# Substitutions in a minibinder against a cotton RNase H domain

The target is an RNase H type-1 domain-containing protein from Gossypium (cotton), and the sequence used here may represent a single domain. Its binding site spans one face of a helix, a strand and neighboring loops.

Target sequence: MLLYPTPRAMVKGIWRLPNQGVIKLNFDASFVKNDKTATTAVLARNATGEIVGAETYLFEDITDAFVAEARACERALIFASKMCLRRLIVEGDSLTVITNIQKKKKDKSVLRPITHHIYNLGKCFEVVSYFAVPRVANEAAHTLAMEGRKRKVCGSWVHGVPGSVRMAALKDCSAWFQRS

Starting design, a helical minibinder of 64 residues: MTKEEREEKYDSALDEAEEKAKDDPDYLYKLLENAQNAAEEIDDEEEGEEFYWKIYNRVMEIVQ

Co-folded model of the target and the binder:
Amino acid sequence: MLLYPTPRAMVKGIWRLPNQGVIKLNFDASFVKNDKTATTAVLARNATGEIVGAETYLFEDITDAFVAEARACERALIFASKMCLRRLIVEGDSLTVITNIQKKKKDKSVLRPITHHIYNLGKCFEVVSYFAVPRVANEAAHTLAMEGRKRKVCGSWVHGVPGSVRMAALKDCSAWFQRS
Amino acid sequence: MTKEEREEKYDSALDEAEEKAKDDPDYLYKLLENAQNAAEEIDDEEEGEEFYWKIYNRVMEIVQ
């Protein structure tokens, strides 16, 4: 019998293909508190699960993990804008960050400049929707963030990604097609 | 809205979800988006997270 609350790791889910004509962006950040740095990641995939772009970005002077994750979403939209994408589903694995991006009054001054910029960036797209997903459905973006942290450089890909990220994306597709 | 009223609302919505998703491909996304908004309105951050991830799990059971 468990004496403690069920861990978040029991939250189930799979990465879901976006509808035709929609690009799904998964974002995450790897925050290193001692260095006050964060590496953000975004992975863009189409309706067949193909990676159409990816980016890592290195931030300095980052104060906490929520700021790092909000910066990752900001980078995701900048990246999507540069790629001239129009219809987006944007996923991250922090409910707090996602809800601050959508409505904005629960969290306060620290995230507000970033979420305000995200709001303005969002006006450039035909449609953008934000969803909180469990880590298991965001594993490819998490892997990309960890790879970027190891390399300590910004990266941008249109074709090809680190092998670990490619494997994580393949696992996402396998899980989706075997879901029934 | 009380915790009990919220739970009743979403239990009802989930009971109907499989049939409604047949007629509206975006129904489950709309349900999750509404659940995110409801979770934001819960003052206790832990309670909000428990609420949302419970709904998320139920939705994923429907799509499987």
């Amino acid at each position: 019998m468990l004496l403690y609350p069920t861990p978040r790791a029991m939250v189930k889910g799979i990465w879901r293909l976006p509808n035709q004509g929609v690009i799904k962006l998964n974002f995450d950040a790897s925050f290193v508190k001692n260095d006050k740095t964060a590496t953000t990641a975004v992975l863009a995939r189409n309706a067949t699960g193909e990676i159409v772009g990816a980016e890592t970005y290195l931030f300095e002077d980052i104060t906490d993990a929520f700021v790092a994750e909000a910066r990752a979403c900001e980078r995701a939209l900048i990246f999507a804008s540069k790629m001239c994408l129009r219809r987006l589903i944007v996923e991250g694995d922090s409910l707090t960050v996602i809800t601050n991006i959508q409505k904005k009054k629960k969290d306060k001054s620290v995230l507000r400049p970033i979420t305000h910029h995200i709001y303005n960036l969002g006006k450039c797209f035909e449609v953008v929707s934000y969803f909180a997903v469990p880590r298991v459905a965001n594993e490819a973006a998490h892997t990309l963030a960890m790879e970027g942290r190891k390399r300590k450089v910004c990266g941008s890909w249109v074709h090809g990604v680190p092998g670990s990220v490619r494997m994580a994306a393949l696992k996402d597709c396998s899980a989706w097609f075997q879901r029934s | 809205m009380t915790k009990e009223e919220r739970e009743e609302k979403y239990d009802s919505a989930l009971d109907e979800a499989e049939e409604k998703a047949k007629d509206d491909p975006d129904y489950l996304y709309k349900l999750l988006e509404n659940a995110q908004n409801a979770a934001e309105e819960i003052d206790d951050e832990e309670e909000g997270e428990e609420f949302y991830w419970k709904i998320y799990n139920r939705v994923m059971e429907i799509v499987q």

All structures and outcomes below are computed, and none has been checked by experiment.

In the starting model, binder helix 2 lies against target strand residues Y130 to A132 and reaches T99, Q102 and K103. Binder helix 3 meets target L95, A132 to P134, and loop residues including R8, V11 and R16. Each variant is made from the best design so far and compared with it.

## E40F

E40F leaves the modelled interaction about as strong as before. On binder helix 2, E40 rests against target T99 and K103 and forms a salt bridge with the lysine. Phenylalanine loses the charge pair but touches both residues, plus target N100 and K106. Binder N57 also gains a hydrogen bond to the backbone of target M10. The new contacts may simply offset the lost bridge, and E40 stays.

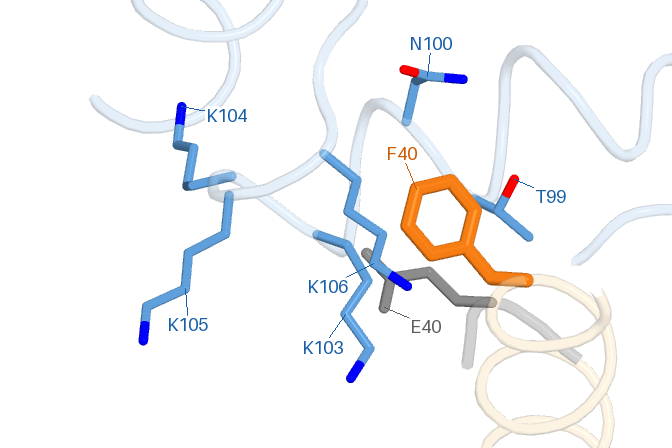
E40F near target T99, N100, K103 and K106, with the old side chain in gray, the new one in orange and target residues in blue. Here and below, any dashes link polar atoms that lie close in one sampled model; the description keeps to bonds found in a majority of the models.

## Q64E

Q64E makes no appreciable difference to the prediction. The binder's last residue only grazes target I14, R179 and S180, and glutamate holds no lasting contact, so little seems to be at stake here. The substitution is dropped.

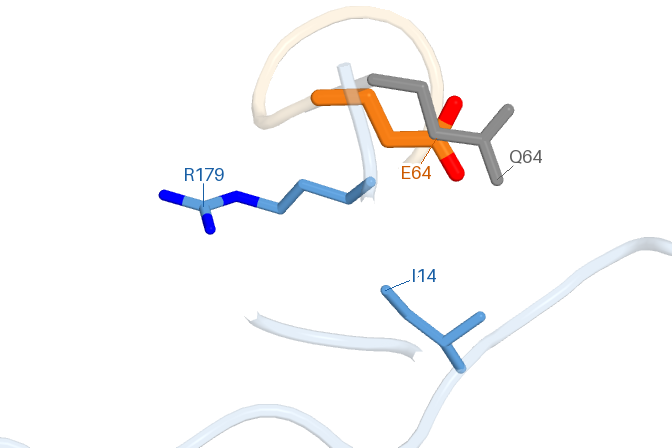
Q64E with target I14 and R179.

## Q36L+E40D+E41L

Q36L+E40D+E41L is strongly disfavored by the calculation. Binder Q36, on helix 2, lies against target F131 and hydrogen-bonds to Q102 and the backbone of Y130 and A132. Binder E40 pairs with target K103, while E41 has no regular partner.

The variant cannot be placed reliably on the target and is discarded. A leucine side chain cannot form glutamine's hydrogen bonds, and aspartate has less reach than glutamate, but the three effects cannot be separated.

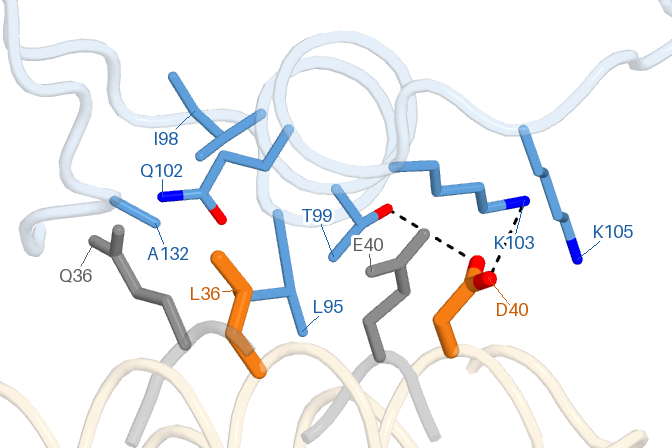
Q36L and E40D near target T99, Q102, K103 and A132.

## D26E

D26E comes out level in the prediction. On binder helix 2, D26 only brushes target N19. Glutamate keeps the charge, and its extra length finds no consistent partner, so D26 remains.

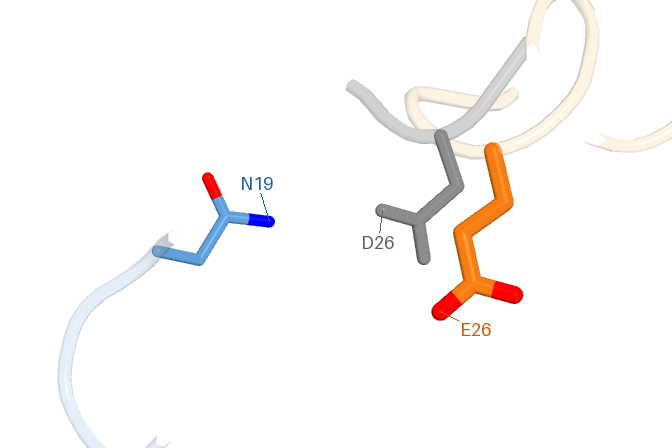
D26E beside target N19.

## Y29R+A39S+Y56V

With Y29R+A39S+Y56V, the modelled interaction gets much weaker. Beforehand, binder Y29 rests on target F131, A39 just reaches target L95, and Y56 on helix 3 covers target V11, V133 and P134. Afterward, the binding position is uncertain. Removing two aromatic rings plausibly costs nonpolar contact, although no single substitution can be blamed. None is kept.

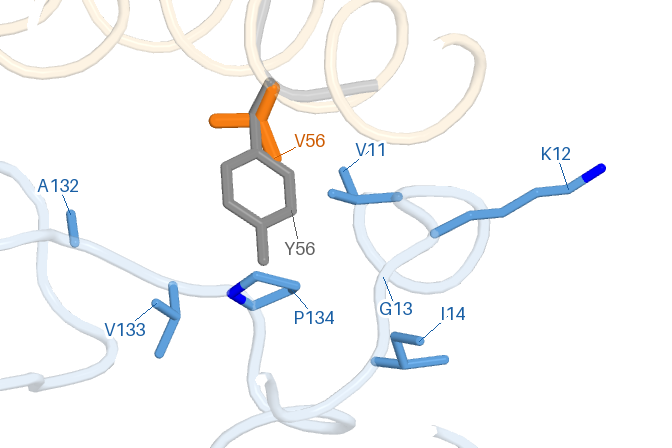
Y56V near target V11, V133 and P134, with the variant laid onto the earlier design's pose.

## Y29I+N37Q+M60Q

Y29I+N37Q+M60Q underperforms by a wide margin in silico. It replaces the binder ring that meets target F131, lengthens a side chain that skims target Q102, and puts a polar amide where M60 lies along target R16. The model settles on no dependable arrangement, so lost packing is only a possible explanation. The starting design remains the best so far.

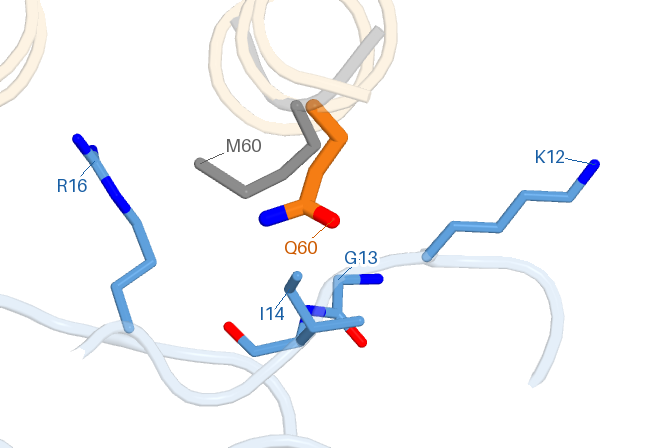
M60Q near target K12, I14 and R16, with the variant superposed on the earlier design's pose.

## A39V

A39V comes out ahead in the prediction. Alanine on binder helix 2 scarcely reaches target L95, whereas valine packs against both L95 and T99. Binder E40 gives up its own contact with T99. The two added methyl groups probably fill space against the target helix, where leucine and threonine offer nonpolar surface. A39V is carried forward.

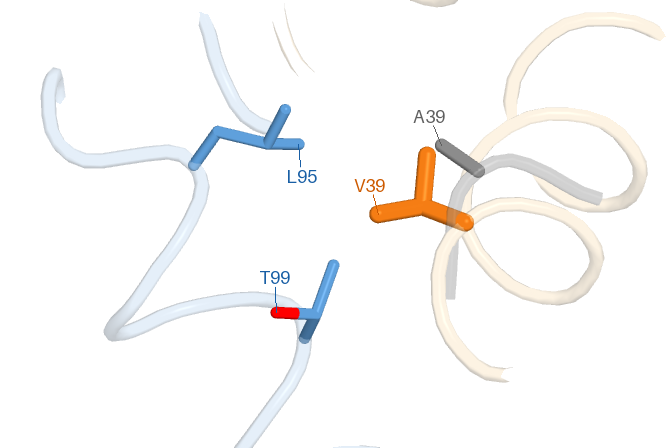
A39V with target L95 and T99.

## V63L

V63L is favored by the calculation and is also kept. In the best design so far, V63 near the end of binder helix 3 only grazes target R16 and R179. The longer leucine settles against R16, while binder Y29 gains a hydrogen bond to that arginine and loses contact with target I89. The contacts alone do not establish which change matters.

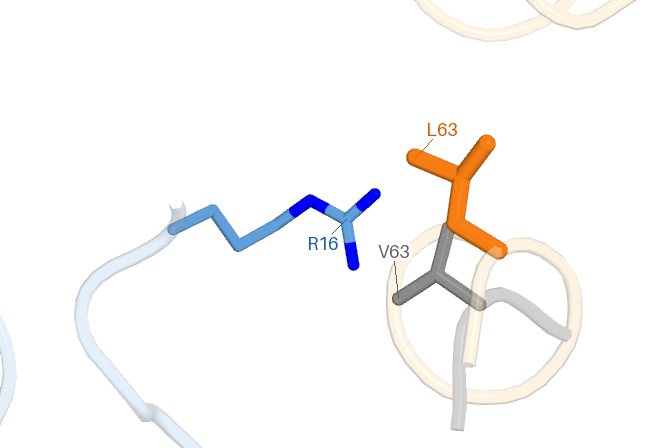
V63L beside target R16.

## Q36M+E49D+L63F

Q36M+E49D+L63F falls far behind in the prediction. Binder M36 still touches target F131 but loses all of glutamine's hydrogen bonds. On helix 3, shortening E49 to aspartate nearly removes its contact with target L95. Binder F63 stays against target R16, although Y29 and M60 both lose hold of that residue. The missing bonds at position 36 are a likely contributor, but this variant does not isolate them. It is set aside.

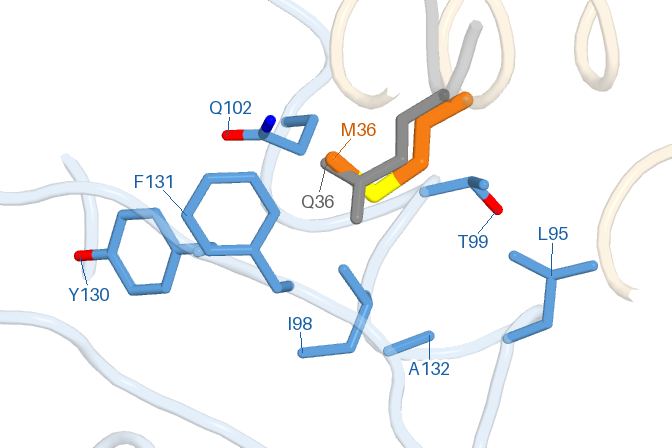
Q36M near target Q102, Y130, F131 and A132.

## N37L

N37L has little effect on the modelled interaction. Leucine on binder helix 2 lies against target Q102, which asparagine hardly reaches, and binder E33 gains a hydrogen bond to target S129. These extra contacts bring no clear predicted benefit, so the best design so far is unchanged.

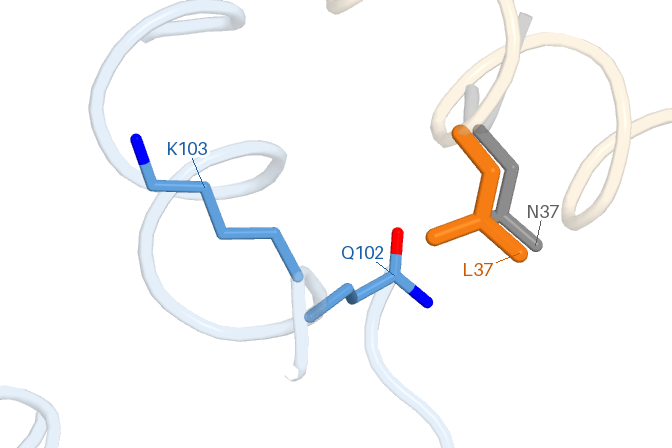
N37L with target Q102 and K103.

## E45L

E45L is expected neither to help nor to hurt. E45 on binder helix 3 hydrogen-bonds to target T96 in the starting model, but by now only brushes it. Leucine makes no lasting contact, which suggests a peripheral position. E45 is retained.

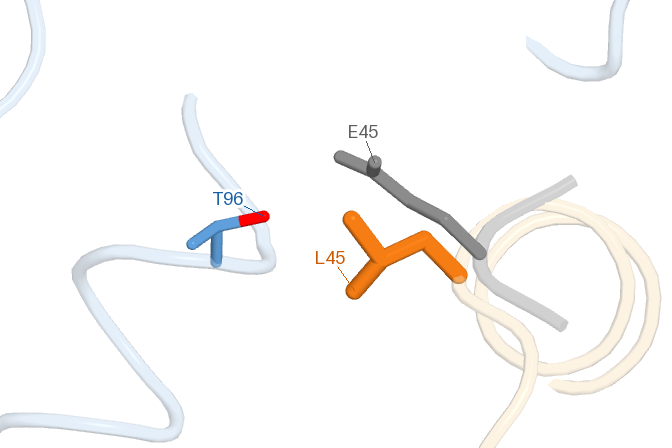
E45L beside target T96.

## L32F+E49Y+E61K

The calculation heavily disfavors L32F+E49Y+E61K. Binder F32 meets target F131 as leucine does, and position 61 stays off the target with either charge. Position 49 changes partners, leaving target L95 for Y4. That departure could hurt, as could a bulkier ring at 32 or the charge reversal at 61, but the contacts do not decide among them. All three are discarded.

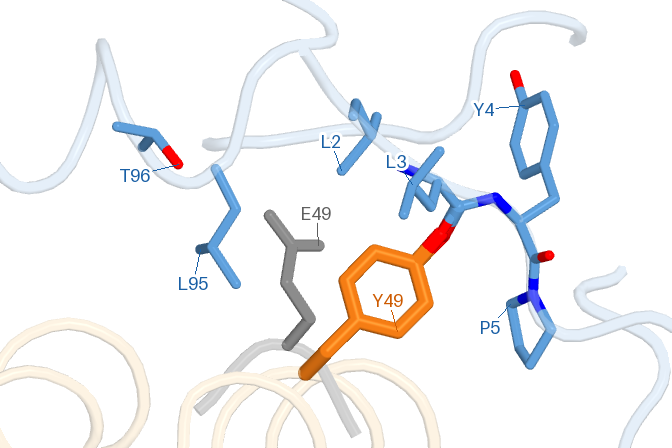
E49Y near target Y4, P5, L95 and T96.

## Y52H

Y52H makes the modelled interaction far weaker. Y52 on binder helix 3 packs against target L95 and A132 and hydrogen-bonds to the A132 backbone. Histidine keeps only the L95 contact, and binder V39 loses its own contact with L95. Tyrosine seems to have the length needed to join the target's helix and strand, which the smaller ring lacks. Y52 stays.

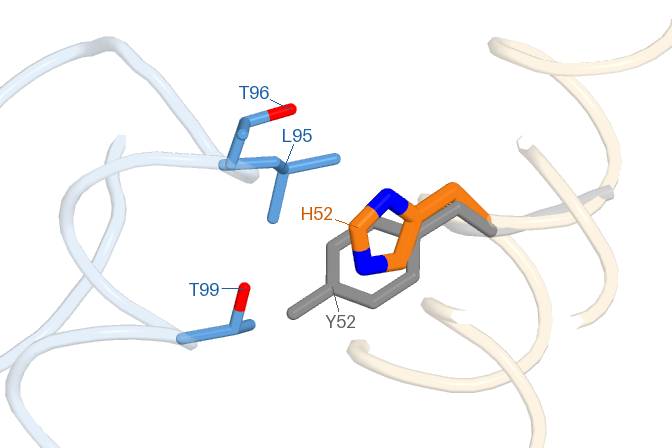
Y52H near target L95, T96 and T99, with the old binder laid onto the new pose.

## L63N

L63N performs about equally in silico and is not adopted. Asparagine loses the contact with target R16, and binder Y29 trades its bond to R16 for packing against target I89. Binder E40 gains a hydrogen bond to the backbone of target K103, while binder E33 leaves target F131. Either these shifts compensate for one another, or contact with R16 does not fully explain leucine's earlier advantage over valine.

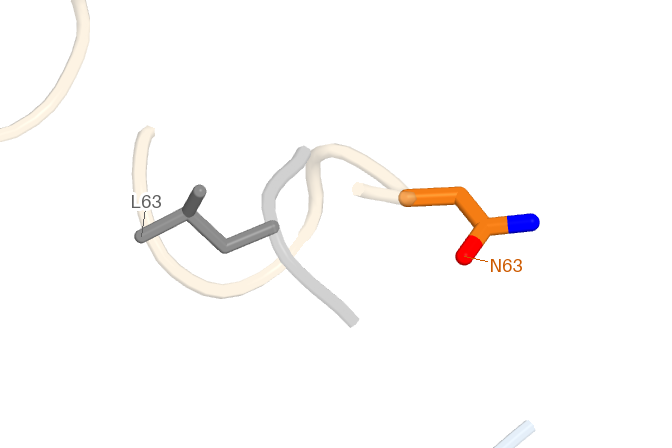
L63N with the old binder laid onto the new pose and no target residue close enough to draw.

## Q36E

Q36E is expected to hurt greatly. Glutamate at this binder position keeps the packing against target F131 and the hydrogen bonds to Q102 and the A132 backbone, but loses the bond to the Y130 backbone.

The two side chains are almost the same shape, yet glutamine can both donate and accept hydrogen bonds, while charged glutamate only accepts. The target strand probably needs a donor here, and partly burying a negative charge may add to the cost. Q36 is retained.

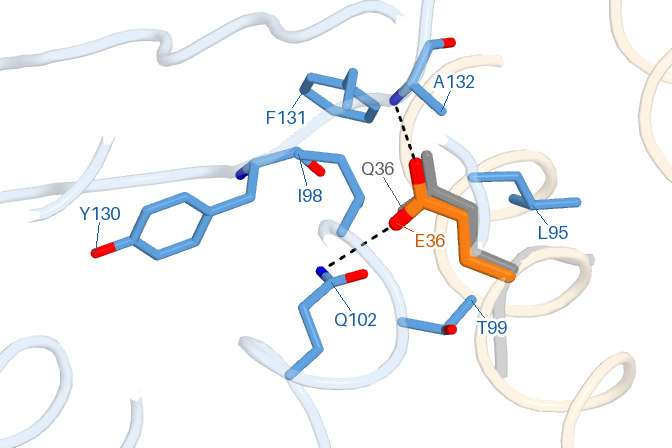
Q36E with target Q102, Y130, F131 and A132.

## D23E+N37L+N57L

D23E+N37L+N57L outperforms the best design so far in silico, and all three substitutions are carried forward. Position 23 on binder helix 1 has no lasting target contact before or after. L37 packs against target Q102, which N37 only skims. On helix 3, N57 by now merely grazes target K12, whereas leucine meets the nonpolar V11. Binder Q36 also gains packing against target Q102, and Y29 loses its bond to target R16.

Since N37L alone changes little, the leucine against V11 is an attractive explanation, but D23E or a combined effect cannot be excluded.

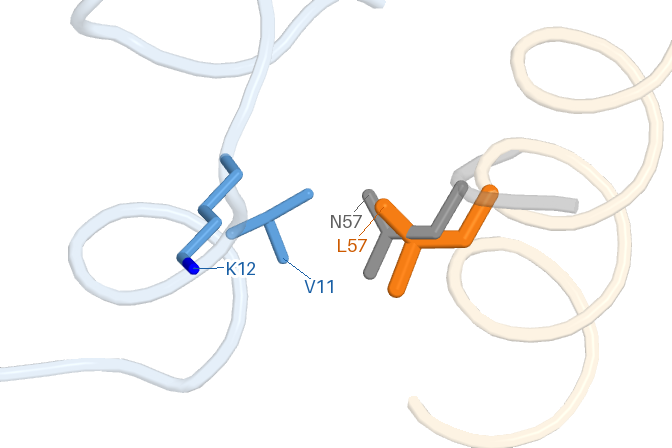
N57L with target V11 and K12.

## W53F

W53F comes out far behind in the prediction. On binder helix 3, tryptophan spans target R8, V11, A132, V133 and P134. With phenylalanine, the model finds no trustworthy placement for the binder. A single ring is probably too small to cover this broad, largely nonpolar patch, and W53 stays.

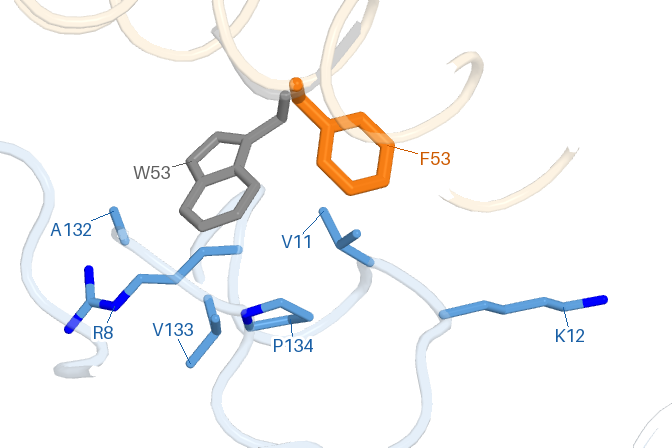
W53F near target R8, V11, A132, V133 and P134, with the variant laid onto the earlier design's pose.

## The final design: D23E+N37L+A39V+N57L+V63L

The best design overall is far ahead of the start in the prediction, and its interface is modelled with confidence.

Final sequence: MTKEEREEKYDSALDEAEEKAKEDPDYLYKLLENAQLAVEEIDDEEEGEEFYWKIYLRVMEILQ

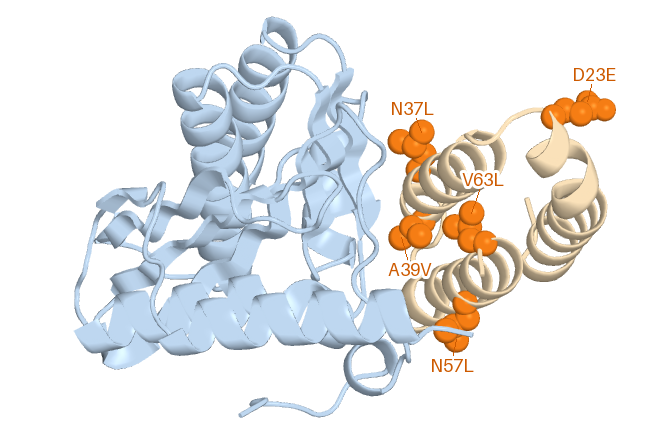
The final complex, with the target in pale blue, the binder in pale orange and side chains that differ from the start as orange spheres.

## What this target wants from a binder

The predictions favor an interface built on three binder residues: glutamine at 36 to hydrogen-bond with the target strand, tyrosine at 52 to link target L95 with the A132 backbone, and tryptophan at 53 to cover the patch around target V11 and P134. Even the similar side chains of Q36E, Y52H and W53F are strongly disfavored.

Around this center, the calculation favors modest nonpolar additions. Valine at 39, against target L95 and T99, is the clearest case. Leucine at 63 is preferred to valine, though asparagine does about as well as leucine. Leucines at 37 and 57 are favored only as part of a combination.

Binder positions 26, 40, 45 and 64 tolerate the single substitutions tried. The predictions advise caution with binder Y29 and L32 against target F131, E49 against L95, Y56 against V133 and P134, and M60 against R16. Every variant that changes these residues fares much worse in silico, although each carries other substitutions too.